The target was DmpK, the auxiliary component of phenol 2-monooxygenase from Pseudomonas sp.

Target sequence (residues cited without a prefix): TVTNTPTPTFDQLTRYIRVRSEPEAKFVEFDFAIGHPELFVELVLPQDAFVKFCQHNRVVAMDEAMAKAVDDDMVKWRFGDVGRRLPKDPG

Starting antibody Fv (heavy chain H: and light chain L:, each numbered sequentially): VH: QVQLVQSGAEVKKPGASVKVSCKGSGYSFASNLMHWVRQAPGQRLEWIGEIFIILSITKYNQKFKGRVTLTVDISASTAYMELSSLRSEDTAVYYCARQLGNRPIDIWGQGTLVTVSS VL: DVVMTQSPLSLPVTPGEPASISCRSSQSLLNKRGKNRLNWYLQKPGQSPQLLIYGASYRASGVPDRFSGSGSGTDFTLKISRVEAEDVGVYYCMQALFYPRTFGQGTKVEIK

All structures were predicted, and every effect on binding was assessed from the computed complexes rather than measured.

The first variant combined R to D at position L:33 with R to Y at position L:37, and it was predicted to bind worse than the starting design. Within CDR-L1, the aspartate removed a like-charge approach to R20 but gave up the salt bridge to E42. The tyrosine lay along F79 to V82 and hydrogen-bonded to the backbone of R78 instead of G80. The pose shifted, and this wider contact apparently did not repay the lost charge pairing.

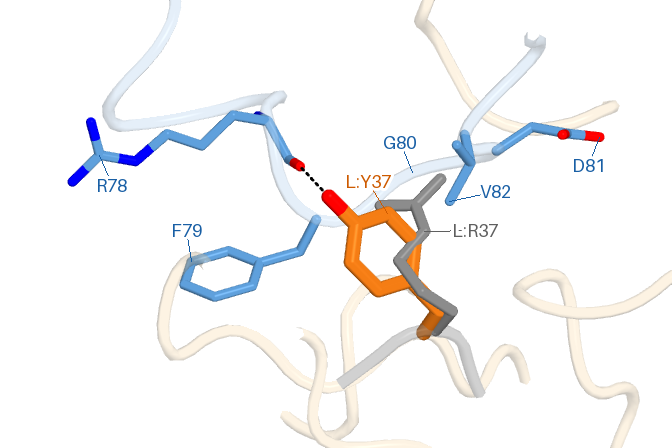
R to Y at position L:37 beside R78 to V82, with the old side chain in gray, the new one in orange and target residues in blue. These views use one predicted model apiece and draw its polar contacts as dashes; some don't hold up in repeat predictions, and the text doesn't count them.

Substituting A to T at position H:30, I to V at position H:54 and A to S at position L:96 left predicted binding about the same. H:T30 still met F10, and H:V54 retained I34 while also reaching F10. Position L:96 lost only a marginal contact with D81. Although the binder moved, these modest changes seemed to preserve its cover of the nonpolar patch.

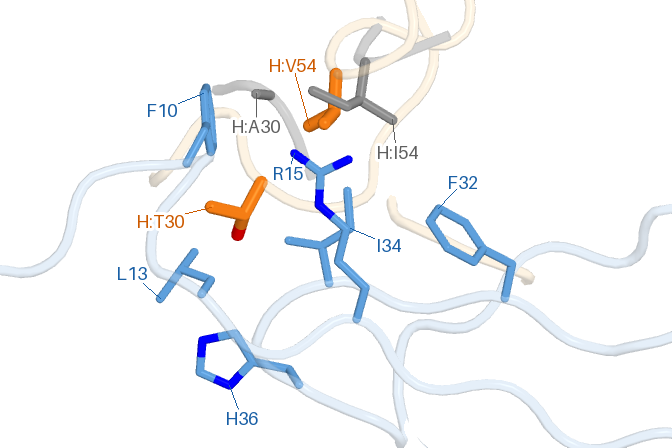
I to V at position H:54 and A to T at position H:30, near F10, L13 and I34.

With E to Q at position H:50, the variant performed on a par with the starting design in silico. The neutral amide in CDR-H2 lost the salt bridge to R84 and found no stable partner. In the shifted pose, H:L33 reached V41 and H:F52 reached I34, so the bridge was probably either minor or readily compensated.

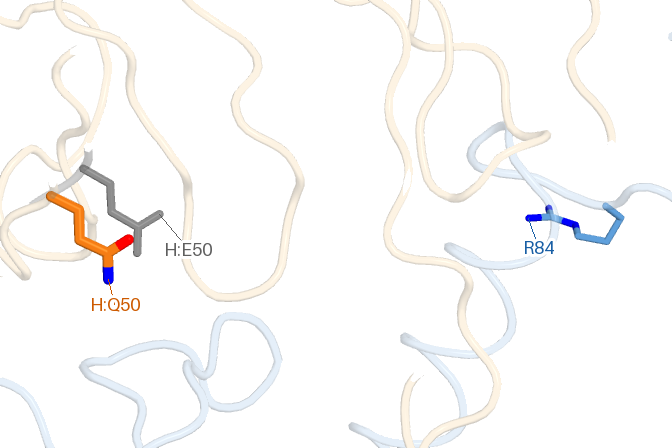
E to Q at position H:50, shown with R84.

A variant carrying L to G at position H:33 and N to Y at position L:39 was a poorer predicted binder. Glycine removed the CDR-H1 side chain that had rested against R84, while the tyrosine made no lasting contact where asparagine had grazed F79. The pose changed, and H:F52 lost F32 and L43. Either a cavity left by the leucine or the added light-chain bulk could have disturbed the fit.

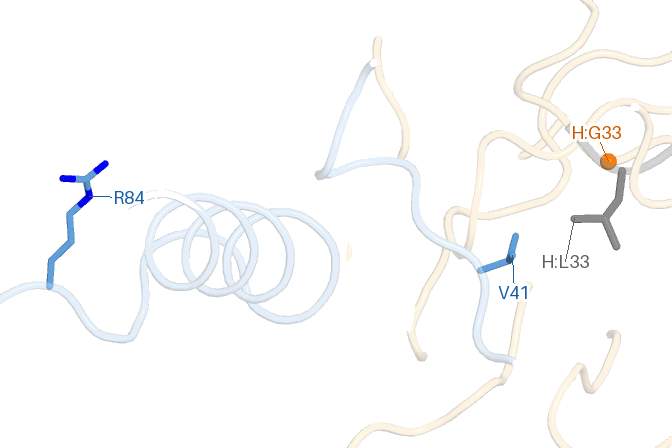
L to G at position H:33, shown with V41 and R84.

The single substitution A to I at position H:30 made predicted binding slightly stronger. Alanine had touched only F10, whereas the larger isoleucine spanned F10 and L13, plausibly burying more nonpolar surface. Elsewhere, H:N102 gained hydrogen bonds to the backbone of E38 and F40 and a contact with M74, although L:N31 lost its bond to G80. This variant became the running best.

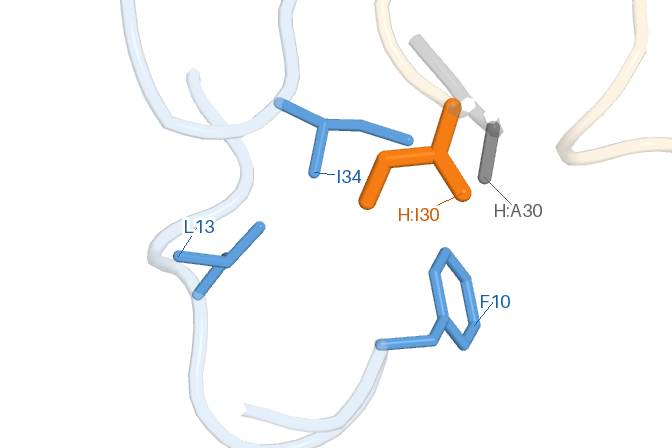
A to I at position H:30, near F10, L13 and I34.

P to M at position H:104, together with Y to Q at position L:58, underperformed the running best in silico. The CDR-H3 proline had sat against both W77 and F79, but methionine kept only W77, and H:N102 lost its newly gained interactions. Position L:58 had no steady contact in either form. The rigid proline ring may have helped to shape the loop, though its effect was not isolated.

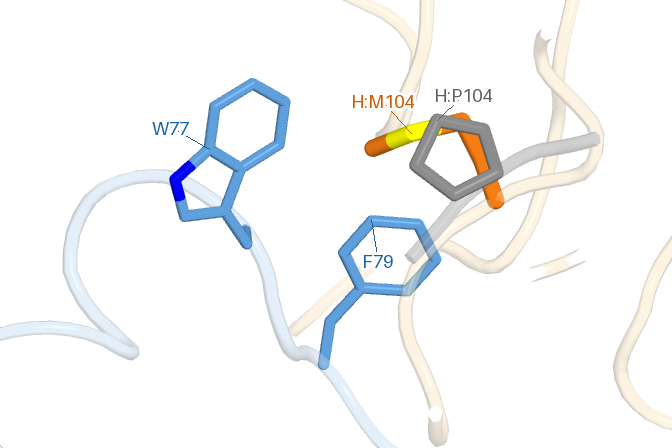
P to M at position H:104, beside W77 and F79.

When Q to Y at position H:99, L to Y at position H:100 and Y to Q at position L:58 were combined, predicted binding was far weaker. H:Q99 had only brushed D81 and R84, and H:L100 had only brushed L39. The variant could not be placed reliably on the target, so no new contacts explained the loss. Two aromatic rings may simply have crowded the base of CDR-H3.

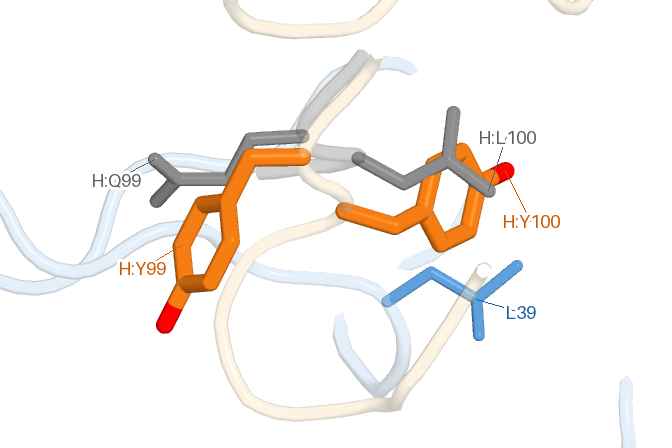
L to Y at position H:100 and Q to Y at position H:99 near L39, with the old binder superimposed on the new pose.

F to E at position H:52 gave a far poorer predicted binder. The phenylalanine in CDR-H2 had nestled against F32, V41 and L43, a hydrophobic surface on the target's strands, and no dependable pose emerged without it. Because this substitution stood alone, the loss could be assigned to it, most likely through the cost of putting a carboxylate where a ring had been buried.

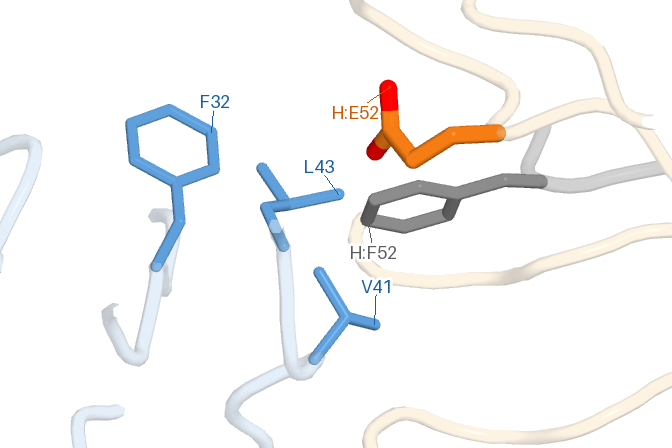
F to E at position H:52, shown with F32, V41 and L43.

The variant with I to M at position H:57 and R to V at position H:103 was predicted to bind far worse. H:I57 had contacted L86 and P87, while H:R103 had lain against L39 and W77 and formed a salt bridge with D73. The new complex was too uncertain to interpret. Valine offered neither the reach nor the charge of arginine, a plausible cause, although the methionine could have contributed.

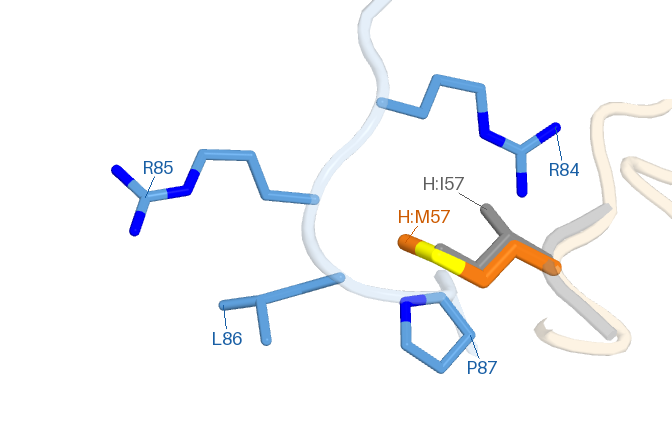
I to M at position H:57 near R84 to P87, with the old binder overlaid on the new pose.

Predicted binding was weaker after R to L at position H:103 and R to K at position L:37. Leucine retained W77 but lost L39 and the bridge to D73. In the running best, L:R37 had contacted F79 to D81, bonding to the G80 backbone and pairing with D81; lysine instead sat near the like-charged R78. The pose shifted, and lost charge pairing in either chain might have accounted for the decline.

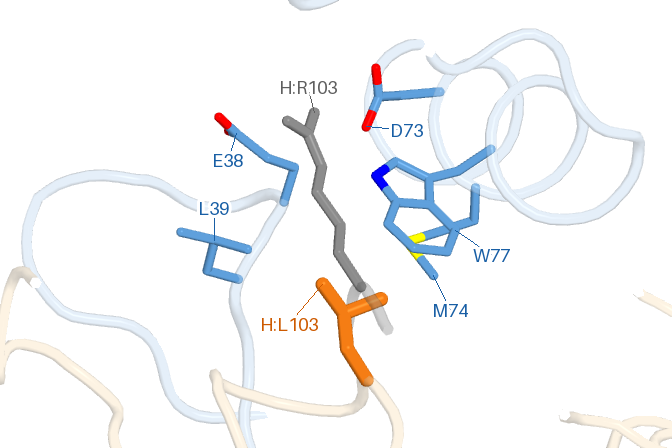
R to L at position H:103, among L39, D73 and W77.

I to V at position H:54 with K to I at position L:35 made no appreciable difference to predicted binding. The shorter valine held I34 but released F10, and the isoleucine leaned on R78 much as lysine had. Contacts elsewhere were both gained and lost, consistent with an even trade, and neither substitution was retained at this stage.

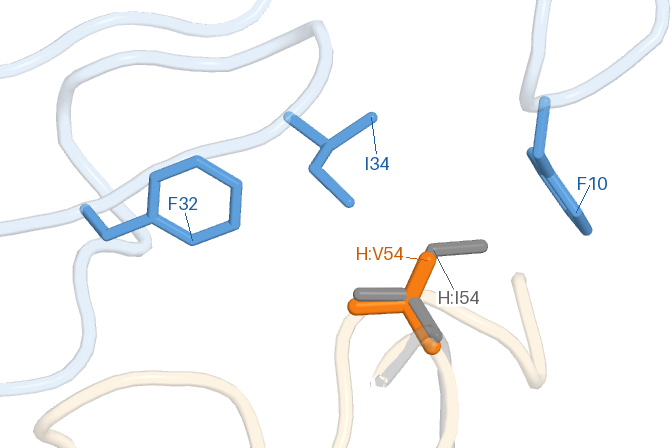
I to V at position H:54, near F10, F32 and I34.

A variant pairing S to N at position H:31 with Y to N at position L:58 outperformed the running best in silico. Serine had only skimmed I34 and L39, whereas H:N31 hydrogen-bonded to the I34 backbone and settled against L39. Position L:58 remained without a stable contact. The longer reach of the H:31 amide was the likelier explanation, although the substitutions were not separated. Both were carried forward in the new running best.

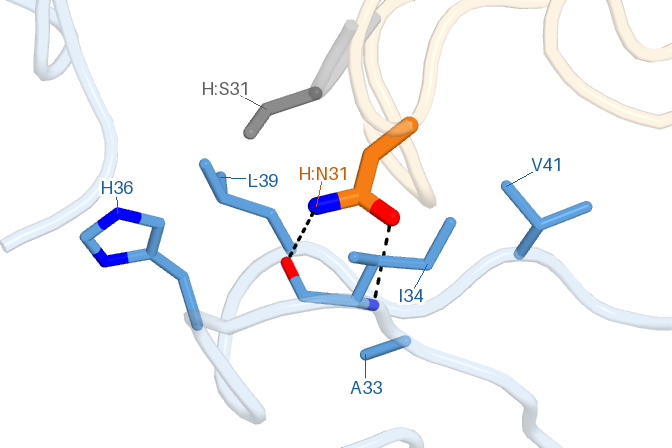
S to N at position H:31, shown with I34, H36 and L39.

N to D at position H:31, N to F at position H:102 and R to L at position L:59 together made predicted binding far weaker. H:N102 had bonded to the backbone of E38 and F40 and touched M74, while L:R59 had no steady partner. No trustworthy pose was obtained. Neither aspartate nor phenylalanine could donate a side-chain hydrogen bond, so the attachments at I34 and at E38 and F40 may have failed together.

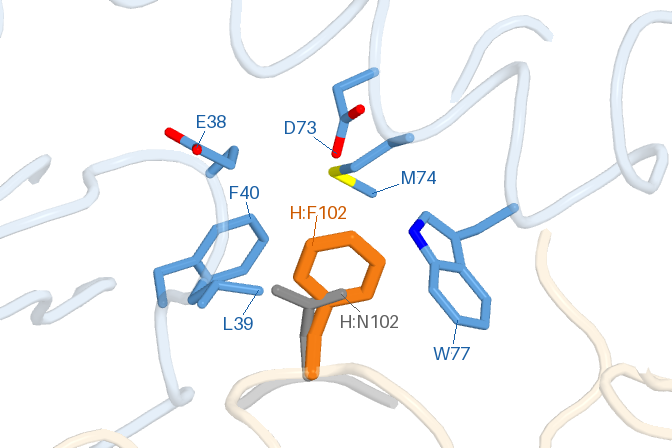
N to F at position H:102, among E38, F40, M74 and W77.

Combining I to D at position H:54, L to W at position H:55 and R to W at position H:103 produced a poorer predicted binder. H:D54 kept I34 but lost F10, while H:W55 kept F32 and F53 and added H56 and a hydrogen bond to N57. In the altered pose, H:W103 left E38, D73 and W77 for V75 and the target's C-terminal tail. The added aromatic contacts apparently could not offset the lost arginine interactions, the charge beside a nonpolar patch, or both.

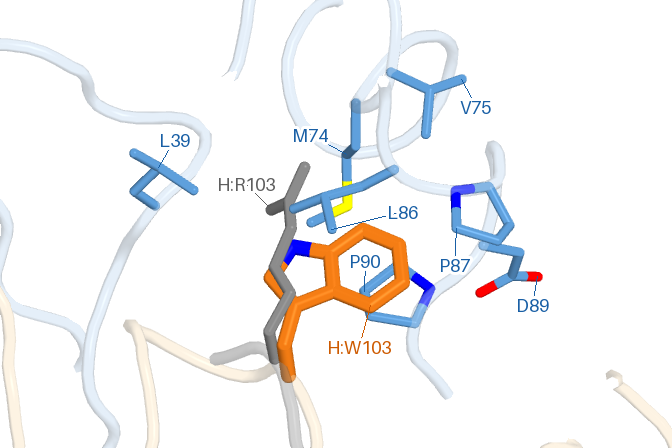
R to W at position H:103, shown with V75, L86, P87 and P90.

With N to M at position H:31, L to V at position H:100 and R to W at position L:37, the variant was predicted to bind far worse. Methionine touched I34 but lost the backbone hydrogen bond and L39, whereas H:V100 kept its own L39 contact. L:R37, by then paired with E42, gave way to a tryptophan that scarcely reached it. The binder shifted and H:N102 lost a bond to F40, suggesting a cumulative loss of polar anchoring.

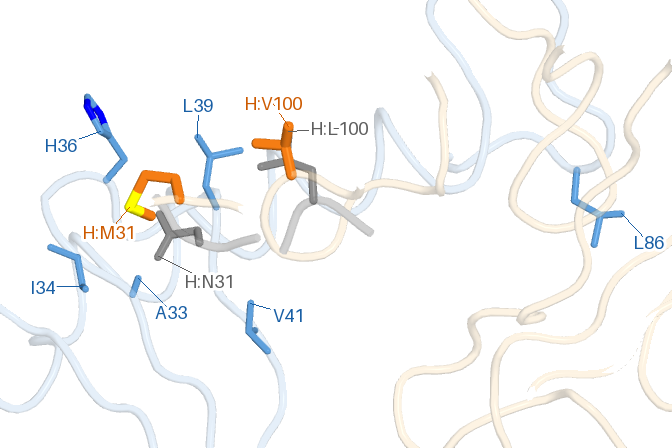
N to M at position H:31 and L to V at position H:100, near I34, H36 and L39.

L to V at position H:55, R to H at position L:33 and R to D at position L:37 yielded a comparable predicted binder. Valine still covered F32 and F53, and histidine removed the like-charge approach to R18 and R20. As the pose moved, position L:37 exchanged a salt bridge with E42 for one with R78, and L:K32 parted from E29. These changes seemed to cancel, and the running best stood.

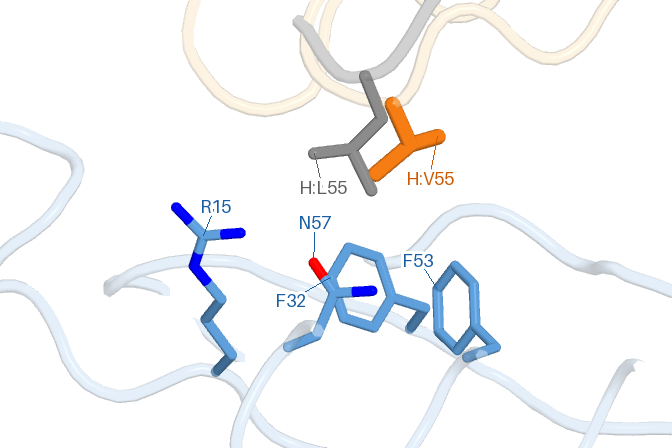
L to V at position H:55, beside F32, F53 and N57.

The pair N to V at position H:31 and I to F at position H:57 underperformed by a large margin in silico. Valine lost the hydrogen bond to I34 and kept only glancing contact there and at L39. The phenylalanine reached L86 and P87, where isoleucine had merely grazed F53. In the shifted pose, H:I30, H:L33 and H:L55 lost I34, V41 and F32 respectively. This fitted an anchoring role for H:N31, though the new ring could also have displaced the binder.

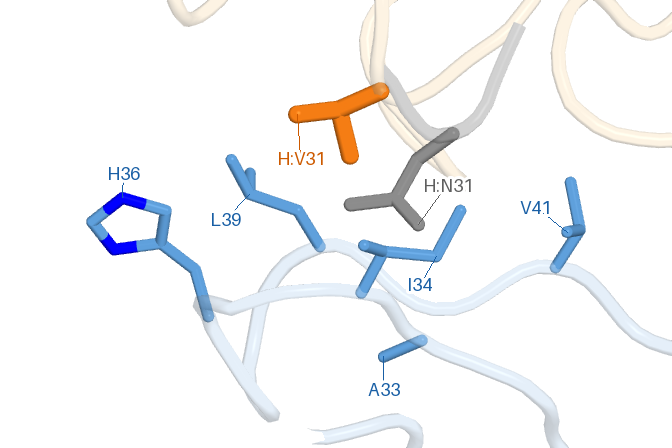
N to V at position H:31, shown with I34, L39 and V41.

A variant with I to P at position H:54, I to V at position H:105 and K to I at position L:35 was predicted to bind better. Proline kept I34 but not F10, and position H:105 made no steady contact before or after. Where lysine had hardly touched V75 and R78, L:I35 fitted against M74, W77 and R78 on the target helix. The pose adjusted, bringing H:I57 to L43 and L:R33 to E42. Nonpolar contact with the helix may have helped, but the same isoleucine had appeared in an earlier neutral variant and could not take sole credit. All three substitutions were kept.

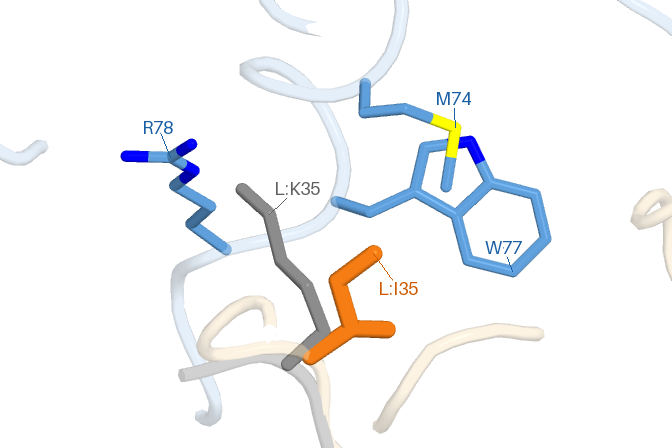
K to I at position L:35 beside M74, W77 and R78, with the old binder superimposed on the new pose.

That variant was the best overall and a far better predicted binder than the starting design, from which it differed by H:I30, H:N31, H:P54, H:V105, L:I35 and L:N58.

Final sequence: VH: QVQLVQSGAEVKKPGASVKVSCKGSGYSFINNLMHWVRQAPGQRLEWIGEIFIPLSITKYNQKFKGRVTLTVDISASTAYMELSSLRSEDTAVYYCARQLGNRPVDIWGQGTLVTVSS VL: DVVMTQSPLSLPVTPGEPASISCRSSQSLLNKRGINRLNWYLQKPGQSPQLLIYGASNRASGVPDRFSGSGSGTDFTLKISRVEAEDVGVYYCMQALFYPRTFGQGTKVEIK

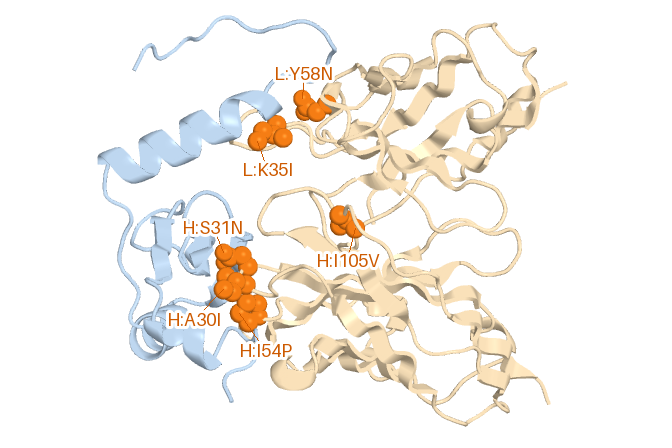
The whole final complex, with the target in pale blue, the binder in pale orange and side chains that differ from the start as orange spheres.

Overall, the predictions favored hydrophobic cover of the surface formed by F10, F32, I34, V41, L43 and F53. This came from an aromatic ring at H:52, surrounded by nonpolar side chains at H:30, H:33, H:54, H:55 and H:57, with smaller residues tolerated at H:54 and H:55. They also favored asparagines at H:31 and H:102 to bond with the backbone of I34, E38 and F40, and arginine at H:103 to pair with D73. Around W77, the preferred design placed H:P104, L:I35 and L:Y54. Charges at H:50, L:33 and L:37 were more negotiable, with outcomes that depended on context.

The predictions argued most directly against an acidic residue at H:52. On the less direct evidence of combined substitutions, they also disfavored replacing either anchoring asparagine, putting a hydrophobic residue at H:103, removing the side chain at H:33, and adding bulk at H:99, H:100 or H:104.